# Mutating an antibody Fv against a Pedobacter carboxypeptidase family protein

Target, possibly a single domain of the protein: MKKLSIQFLAAVGLMAGLFAFQSAKDGAIQGTVVPAEGASVVMAISGRDTVRAEINTGAFMLSKVKPGTYTVWFKGIAPYKDTSVEAVAVVEGSTTDVGAVKLLQ

Starting Fv: VH: QVQLVQSGAEVKKPGSSVKVSCKASGYTSIYDYTHWVRQAPGQGLEWIGWINSYRGDTEYNEKFKGKATITADESTNTAYMELSSLRSEDTAVYYCARHDHGSPITYWGQGTLVTVSS VL: DIQMTQSPSTLSASVGDRVTITCRSSQSSDPFLSKAYLEWYQQKPGKAPKLLIYKASTLQSGVPARFSGSGSGTEFTLTISSLQPDDFATYYCFQDGFDGRTFGQGTKVEVK

The site comprised strand residues such as D26, M43, D49, R52 and W73, along with loop residues including R48, K64 and K66. Initially the heavy chain met D26, D49, V51, K64 and K66, while the light chain reached M43, I45, R48, R52, W73 and K75.

Binder residues carry H: (heavy) or L: (light), target residues have no prefix, and numbering is sequential along each chain. Each variant was built on and compared with the reference, the best design so far. All structures and outcomes are model predictions, untested by experiment.

## 1. H:Y31L

H:Y31L in CDR-H1 was predicted to weaken binding. The tyrosine had rested against D26 and K66, and with leucine the model found no reliable pose. A broad ring with a polar tip probably suited these charged neighbours better.

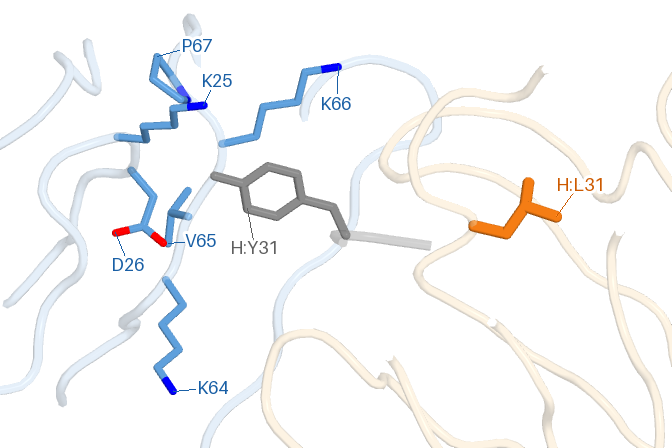
H:Y31L overlaid on the reference pose near D26 and K66, with the old side chain gray, the new one orange and target residues blue. In every panel, a dashed line is a polar contact in that particular model; the description keeps to bonds found in a majority of the models.

## 2. L:Q27Y and L:F98E

This pair ranked worse and could not be placed confidently. L:Q27 had made no stable contact, whereas L:F98 in CDR-L3 had lain against M43 and K75. A carboxylate would cover methionine poorly, although neither mutation was tested alone.

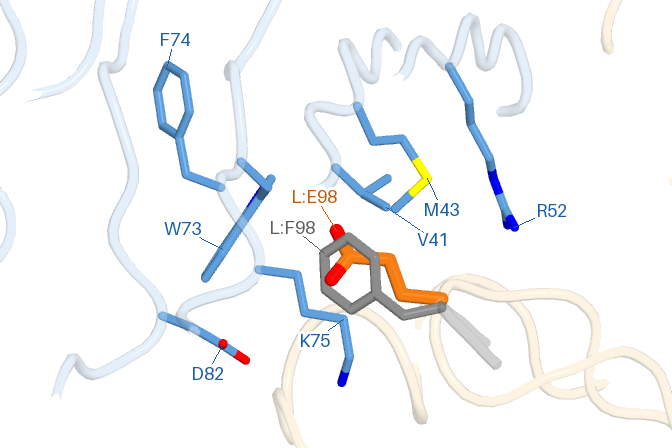
L:F98E overlaid on the reference pose near M43, W73 and K75.

## 3. H:Y54A and L:F32W

Together, H:Y54A and L:F32W scored far below the reference, leaving the pose uncertain. H:Y54 in CDR-H2 had hydrogen-bonded to D26 and leaned on K64, side-chain contacts that alanine cannot reproduce. The larger ring at L:32 may also have crowded W73.

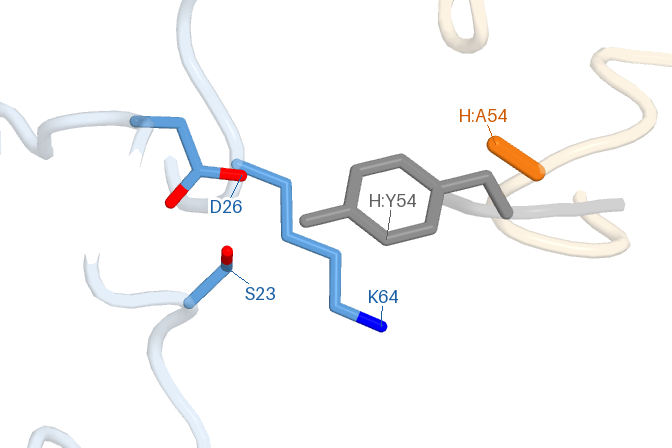
H:Y54A overlaid on the reference pose beside D26 and K64.

## 4. L:F32Y

L:F32Y in CDR-L1 left the ranking about unchanged and was not kept. Either ring lay against W73, so the hydroxyl apparently added little. New contacts from L:Y37 to the G47 backbone and from L:F98 to W73 brought no clear benefit.

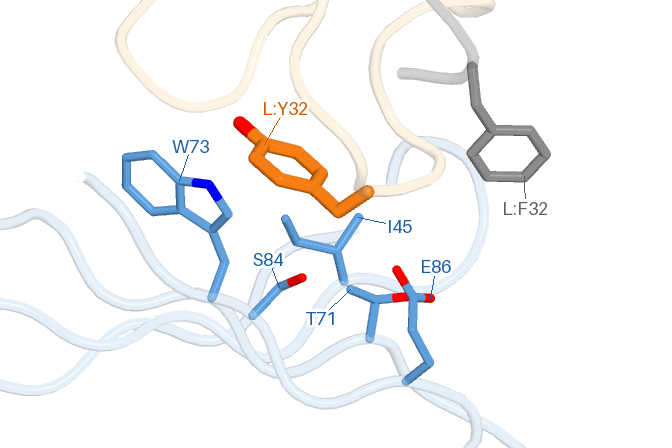
L:F32Y near I45, W73 and S84, with the old binder overlaid on the new pose.

## 5. H:G102E

H:G102E in CDR-H3 was predicted to strengthen binding and became the reference. The glycine's backbone hydrogen bond to D49 gave way to a glutamate hydrogen bond with S46. H:Y33 gained bonds to D49 and the T50 backbone, and an unfavorable approach of L:R101 to R52 disappeared. The longer polar side chain may have helped seat the surrounding loops.

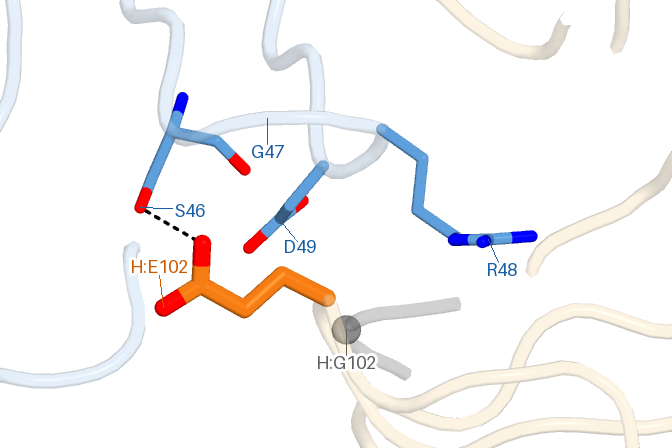
H:G102E beside S46, R48 and D49.

## 6. H:E102G and L:P31E

Combining H:E102G with L:P31E ranked far worse, and no dependable pose emerged. The reversion removed the side chain that had bonded to S46. L:P31 had no lasting target contact, but its rigid ring may have shaped CDR-L1.

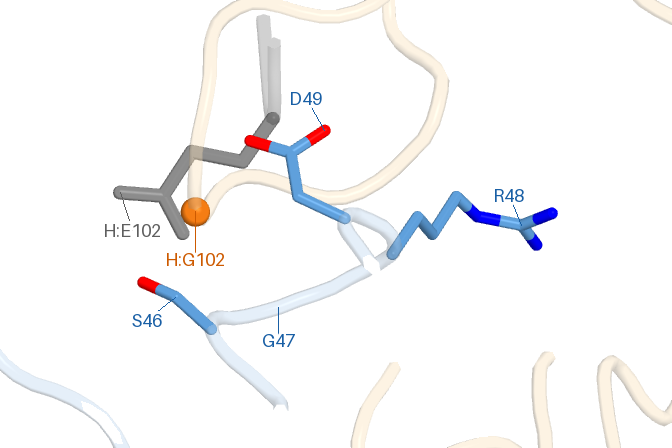
H:E102G beside S46, R48 and D49.

## 7. H:S103Y

By the model, H:S103Y was less likely to bind. Serine and tyrosine both only grazed R48 from CDR-H3, so the contacts did not explain the decline.

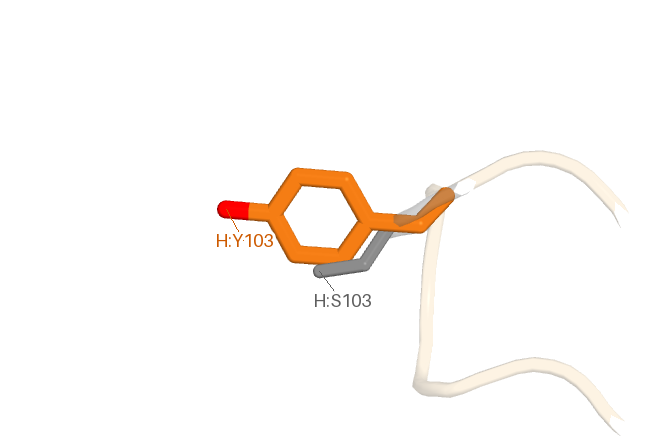
H:S103Y, with no target residue near enough to be drawn.

## 8. H:Y54Q and H:R55K

These neighbouring CDR-H2 mutations scored far below the reference and gave no trustworthy pose. H:Y54 had engaged D26 and K64, and H:R55 had touched V51 and K64. Retaining polarity and charge was insufficient, suggesting that the flat ring, the guanidinium group or both mattered.

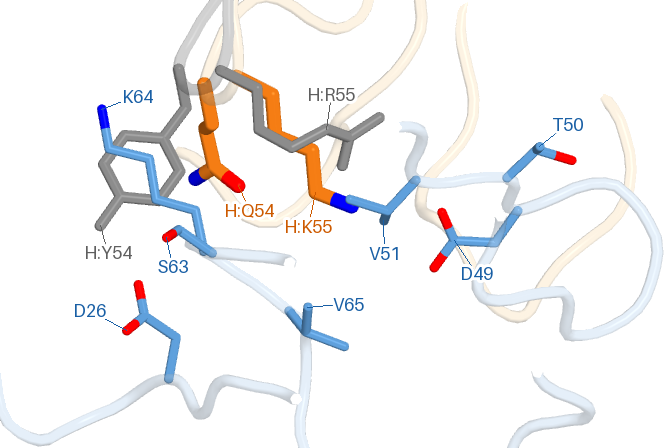
H:Y54Q and H:R55K overlaid on the reference pose near D26, V51 and K64.

## 9. L:F32H and L:Y37L

This CDR-L1 pair ranked better, and both mutations were carried forward. Histidine kept the phenylalanine's contact with W73 but not with S84. Leucine met M43 and I45, plausible partners for a hydrophobic side chain, whereas tyrosine had sat against G47. The pose shifted: L:D30 reached W73 and D82, and H:R55 bonded to the K64 backbone. Neither mutation could be credited separately.

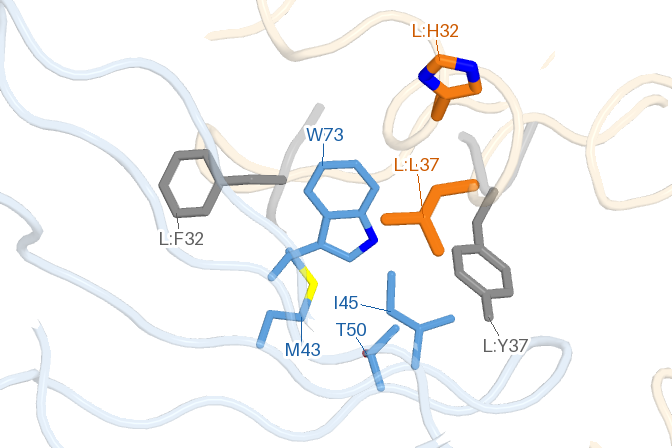
L:F32H and L:Y37L near M43, I45 and W73, with the old binder overlaid on the new pose.

## 10. H:R55W and L:D96W

The double tryptophan variant was predicted to weaken binding greatly. H:W55 lay against D26 and K64 but lacked the arginine's bonds to the S63 and K64 backbone. H:Y54 lost its D26 bond and K64 packing, perhaps displaced by its bulky neighbour. In CDR-L3, L:W96 touched T50 in place of the aspartate's salt bridge with R52. A new H:D57 bridge to K64 evidently did not compensate.

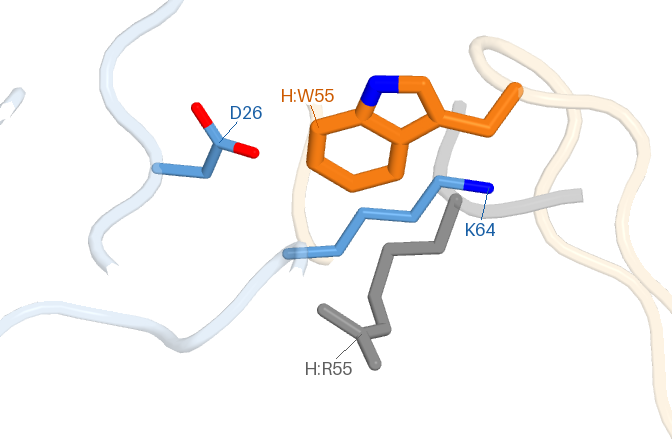
H:R55W near D26 and K64, with the old binder overlaid on the new pose.

## 11. H:I30T

H:I30T ranked far worse, although neither residue contacted the target consistently. H:R55 exchanged its backbone partner K64 for T50, and L:D30 lost D82. Isoleucine may have supported CDR-H1 from within, but the contacts left the cause unclear.

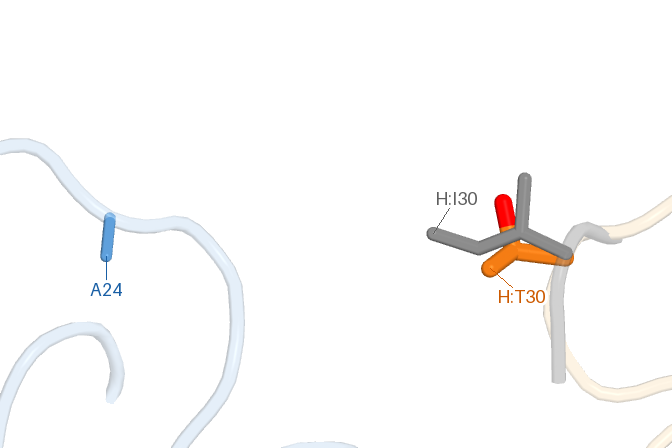
H:I30T near A24.

## 12. L:S29T and L:L37Y

With L:S29T and L:L37Y, the design was far less likely to bind, by the model. L:29 lost a faint contact with D82, and the restored tyrosine faced G47 and R48 instead of M43 and I45. The pose moved, separating L:D30 from W73 and H:Y31 from D26. This fitted a preference for leucine at L:37 without isolating it.

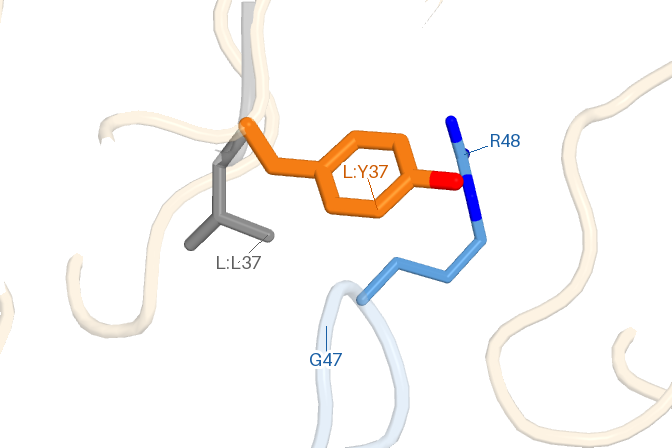
L:L37Y near G47 and R48, with the old binder overlaid on the new pose.

## 13. L:D30E and L:F98L

These two conservative mutations scored far below the reference. L:E30 kept W73 but lost D82, including the backbone hydrogen bond. Phenylalanine at L:98 had spanned V41, M43, W73, F74 and K75, while leucine reached only M43 and K75. L:L33 also lost M43, so thinner hydrophobic coverage probably contributed.

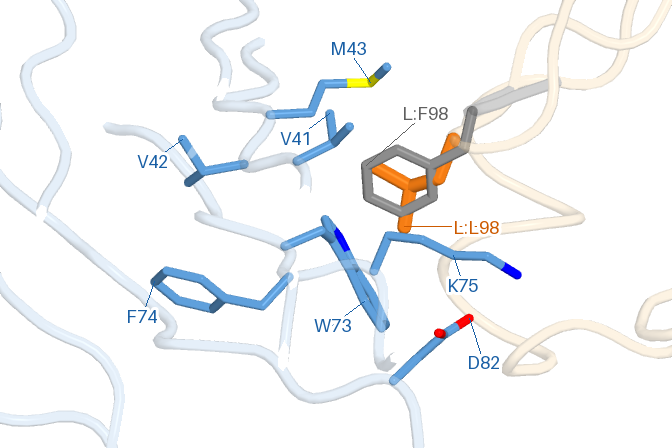
L:F98L near V41, M43, W73, F74 and K75.

## 14. H:H99T and L:D30K

A large loss of binding was predicted for H:H99T with L:D30K. Threonine gave up the histidine's contact with R48, and lysine still touched W73 and D82 but without the backbone bond. In the shifted pose, R48 paired with H:D100 instead of L:E39, H:H101 lost its D49 bond, and H:E102 approached the like-charged D49. Either mutation could have driven this rearrangement.

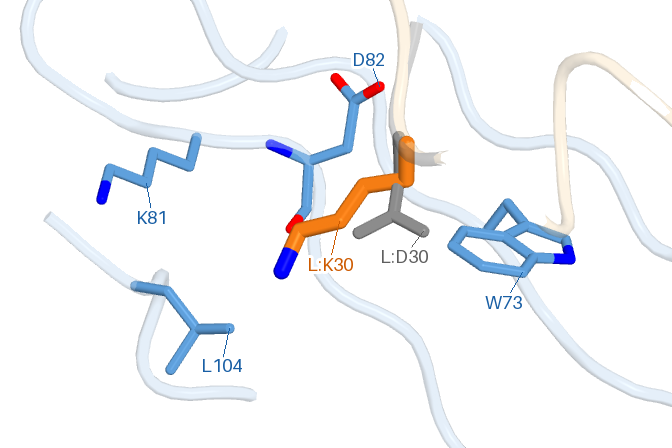
L:D30K near W73, K81 and D82.

## 15. L:E39Y

L:E39Y in CDR-L1 scored above the reference and replaced it. Tyrosine kept contact with R48 while giving up the salt bridge, and H:R55 lost V51. An aromatic face can interact favorably with arginine and costs less to bury than a carboxylate, which may explain the gain.

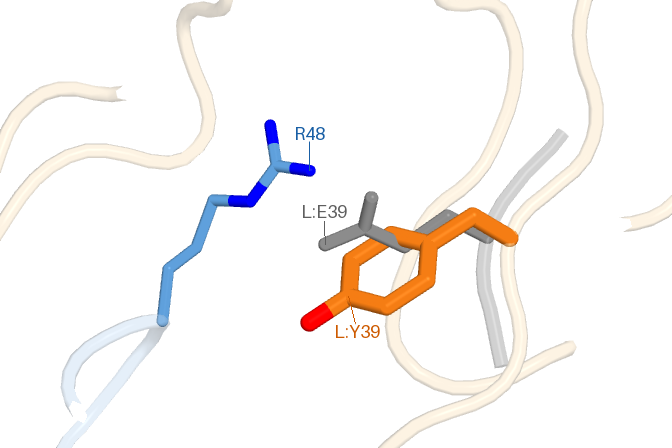
L:E39Y beside R48.

## 16. H:Y33W

H:Y33W in CDR-H1 ranked worse. Both rings merely brushed D49 and T50, but D49 lost its salt bridge with H:R55 and its hydrogen bond with H:H101. The larger ring may have disturbed this network, outweighing new contacts with R48.

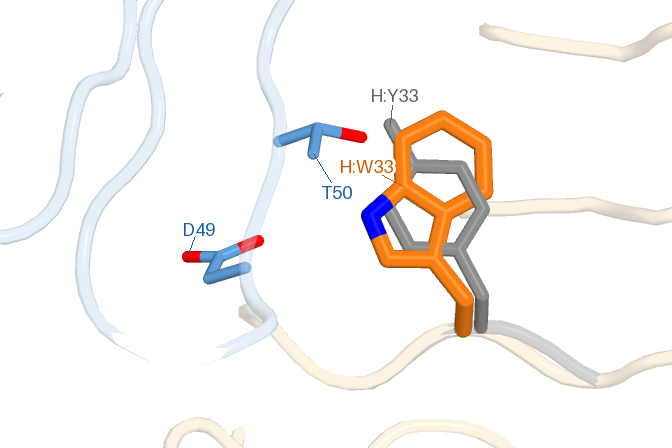
H:Y33W near D49 and T50.

## 17. L:G97W

L:G97W in CDR-L3 was predicted to weaken binding. Glycine had lightly touched M43 and R52, while tryptophan bonded to R52 through its backbone. R48 gained heavy-chain partners, but D49 again lost H:R55 and H:H101, suggesting that the added bulk unsettled distant contacts.

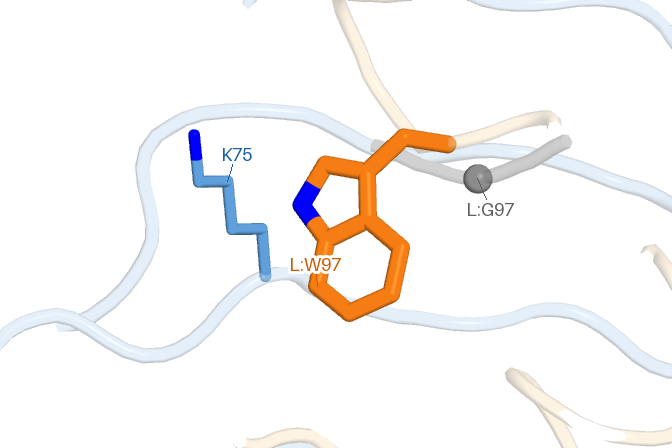
L:G97W near K75.

## The final design and what the target favors

Variant 15 was the best overall. It carried H:G102E, L:F32H, L:Y37L and L:E39Y, ranked far better than the start and had a confidently predicted interface.

Final Fv: VH: QVQLVQSGAEVKKPGSSVKVSCKASGYTSIYDYTHWVRQAPGQGLEWIGWINSYRGDTEYNEKFKGKATITADESTNTAYMELSSLRSEDTAVYYCARHDHESPITYWGQGTLVTVSS VL: DIQMTQSPSTLSASVGDRVTITCRSSQSSDPHLSKALLYWYQQKPGKAPKLLIYKASTLQSGVPARFSGSGSGTEFTLTISSLQPDDFATYYCFQDGFDGRTFGQGTKVEVK

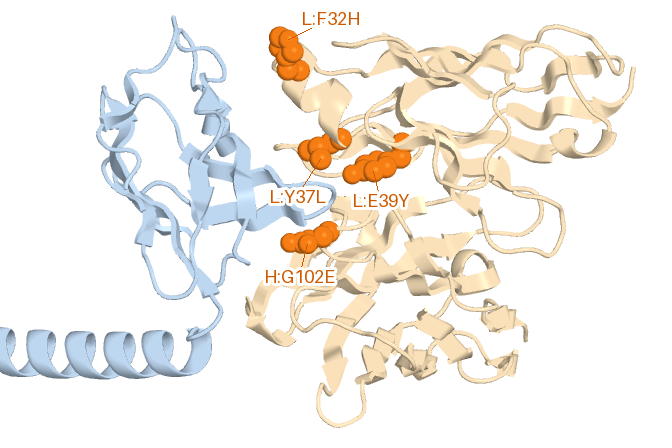
The final complex, with the target pale blue, the binder pale orange and side chains that differ from the start as orange spheres.

On the heavy chain, the predictions favored tyrosines at H:31 and H:54, which hydrogen-bonded to D26 and lay against K66 and K64, respectively. They also favored H:R55 and H:H101 as partners for D49. Glutamate suited H:102, first bonding to S46 and, in the final model, forming a salt bridge with K66.

On the light chain, the preferred design covered the hydrophobic surface around M43, I45 and W73 with L:F98, L:L33, L:L37 and a modest ring at L:32. Aspartates at L:96 and L:99 paired with R52 and K75, while L:D30 held D82 through its backbone. R48 favored tyrosine over glutamate at L:39, and was further enclosed by H:H99, H:P104, H:T106 and framework L:Y41.

The predictions argued against extra bulk at H:33, H:103 and L:97, and against losing the D49 network for new R48 contacts. They also cautioned against replacing H:Y54 or L:F98, though these changed only in paired mutations, and against treating a non-contacting residue such as H:I30 as free to vary.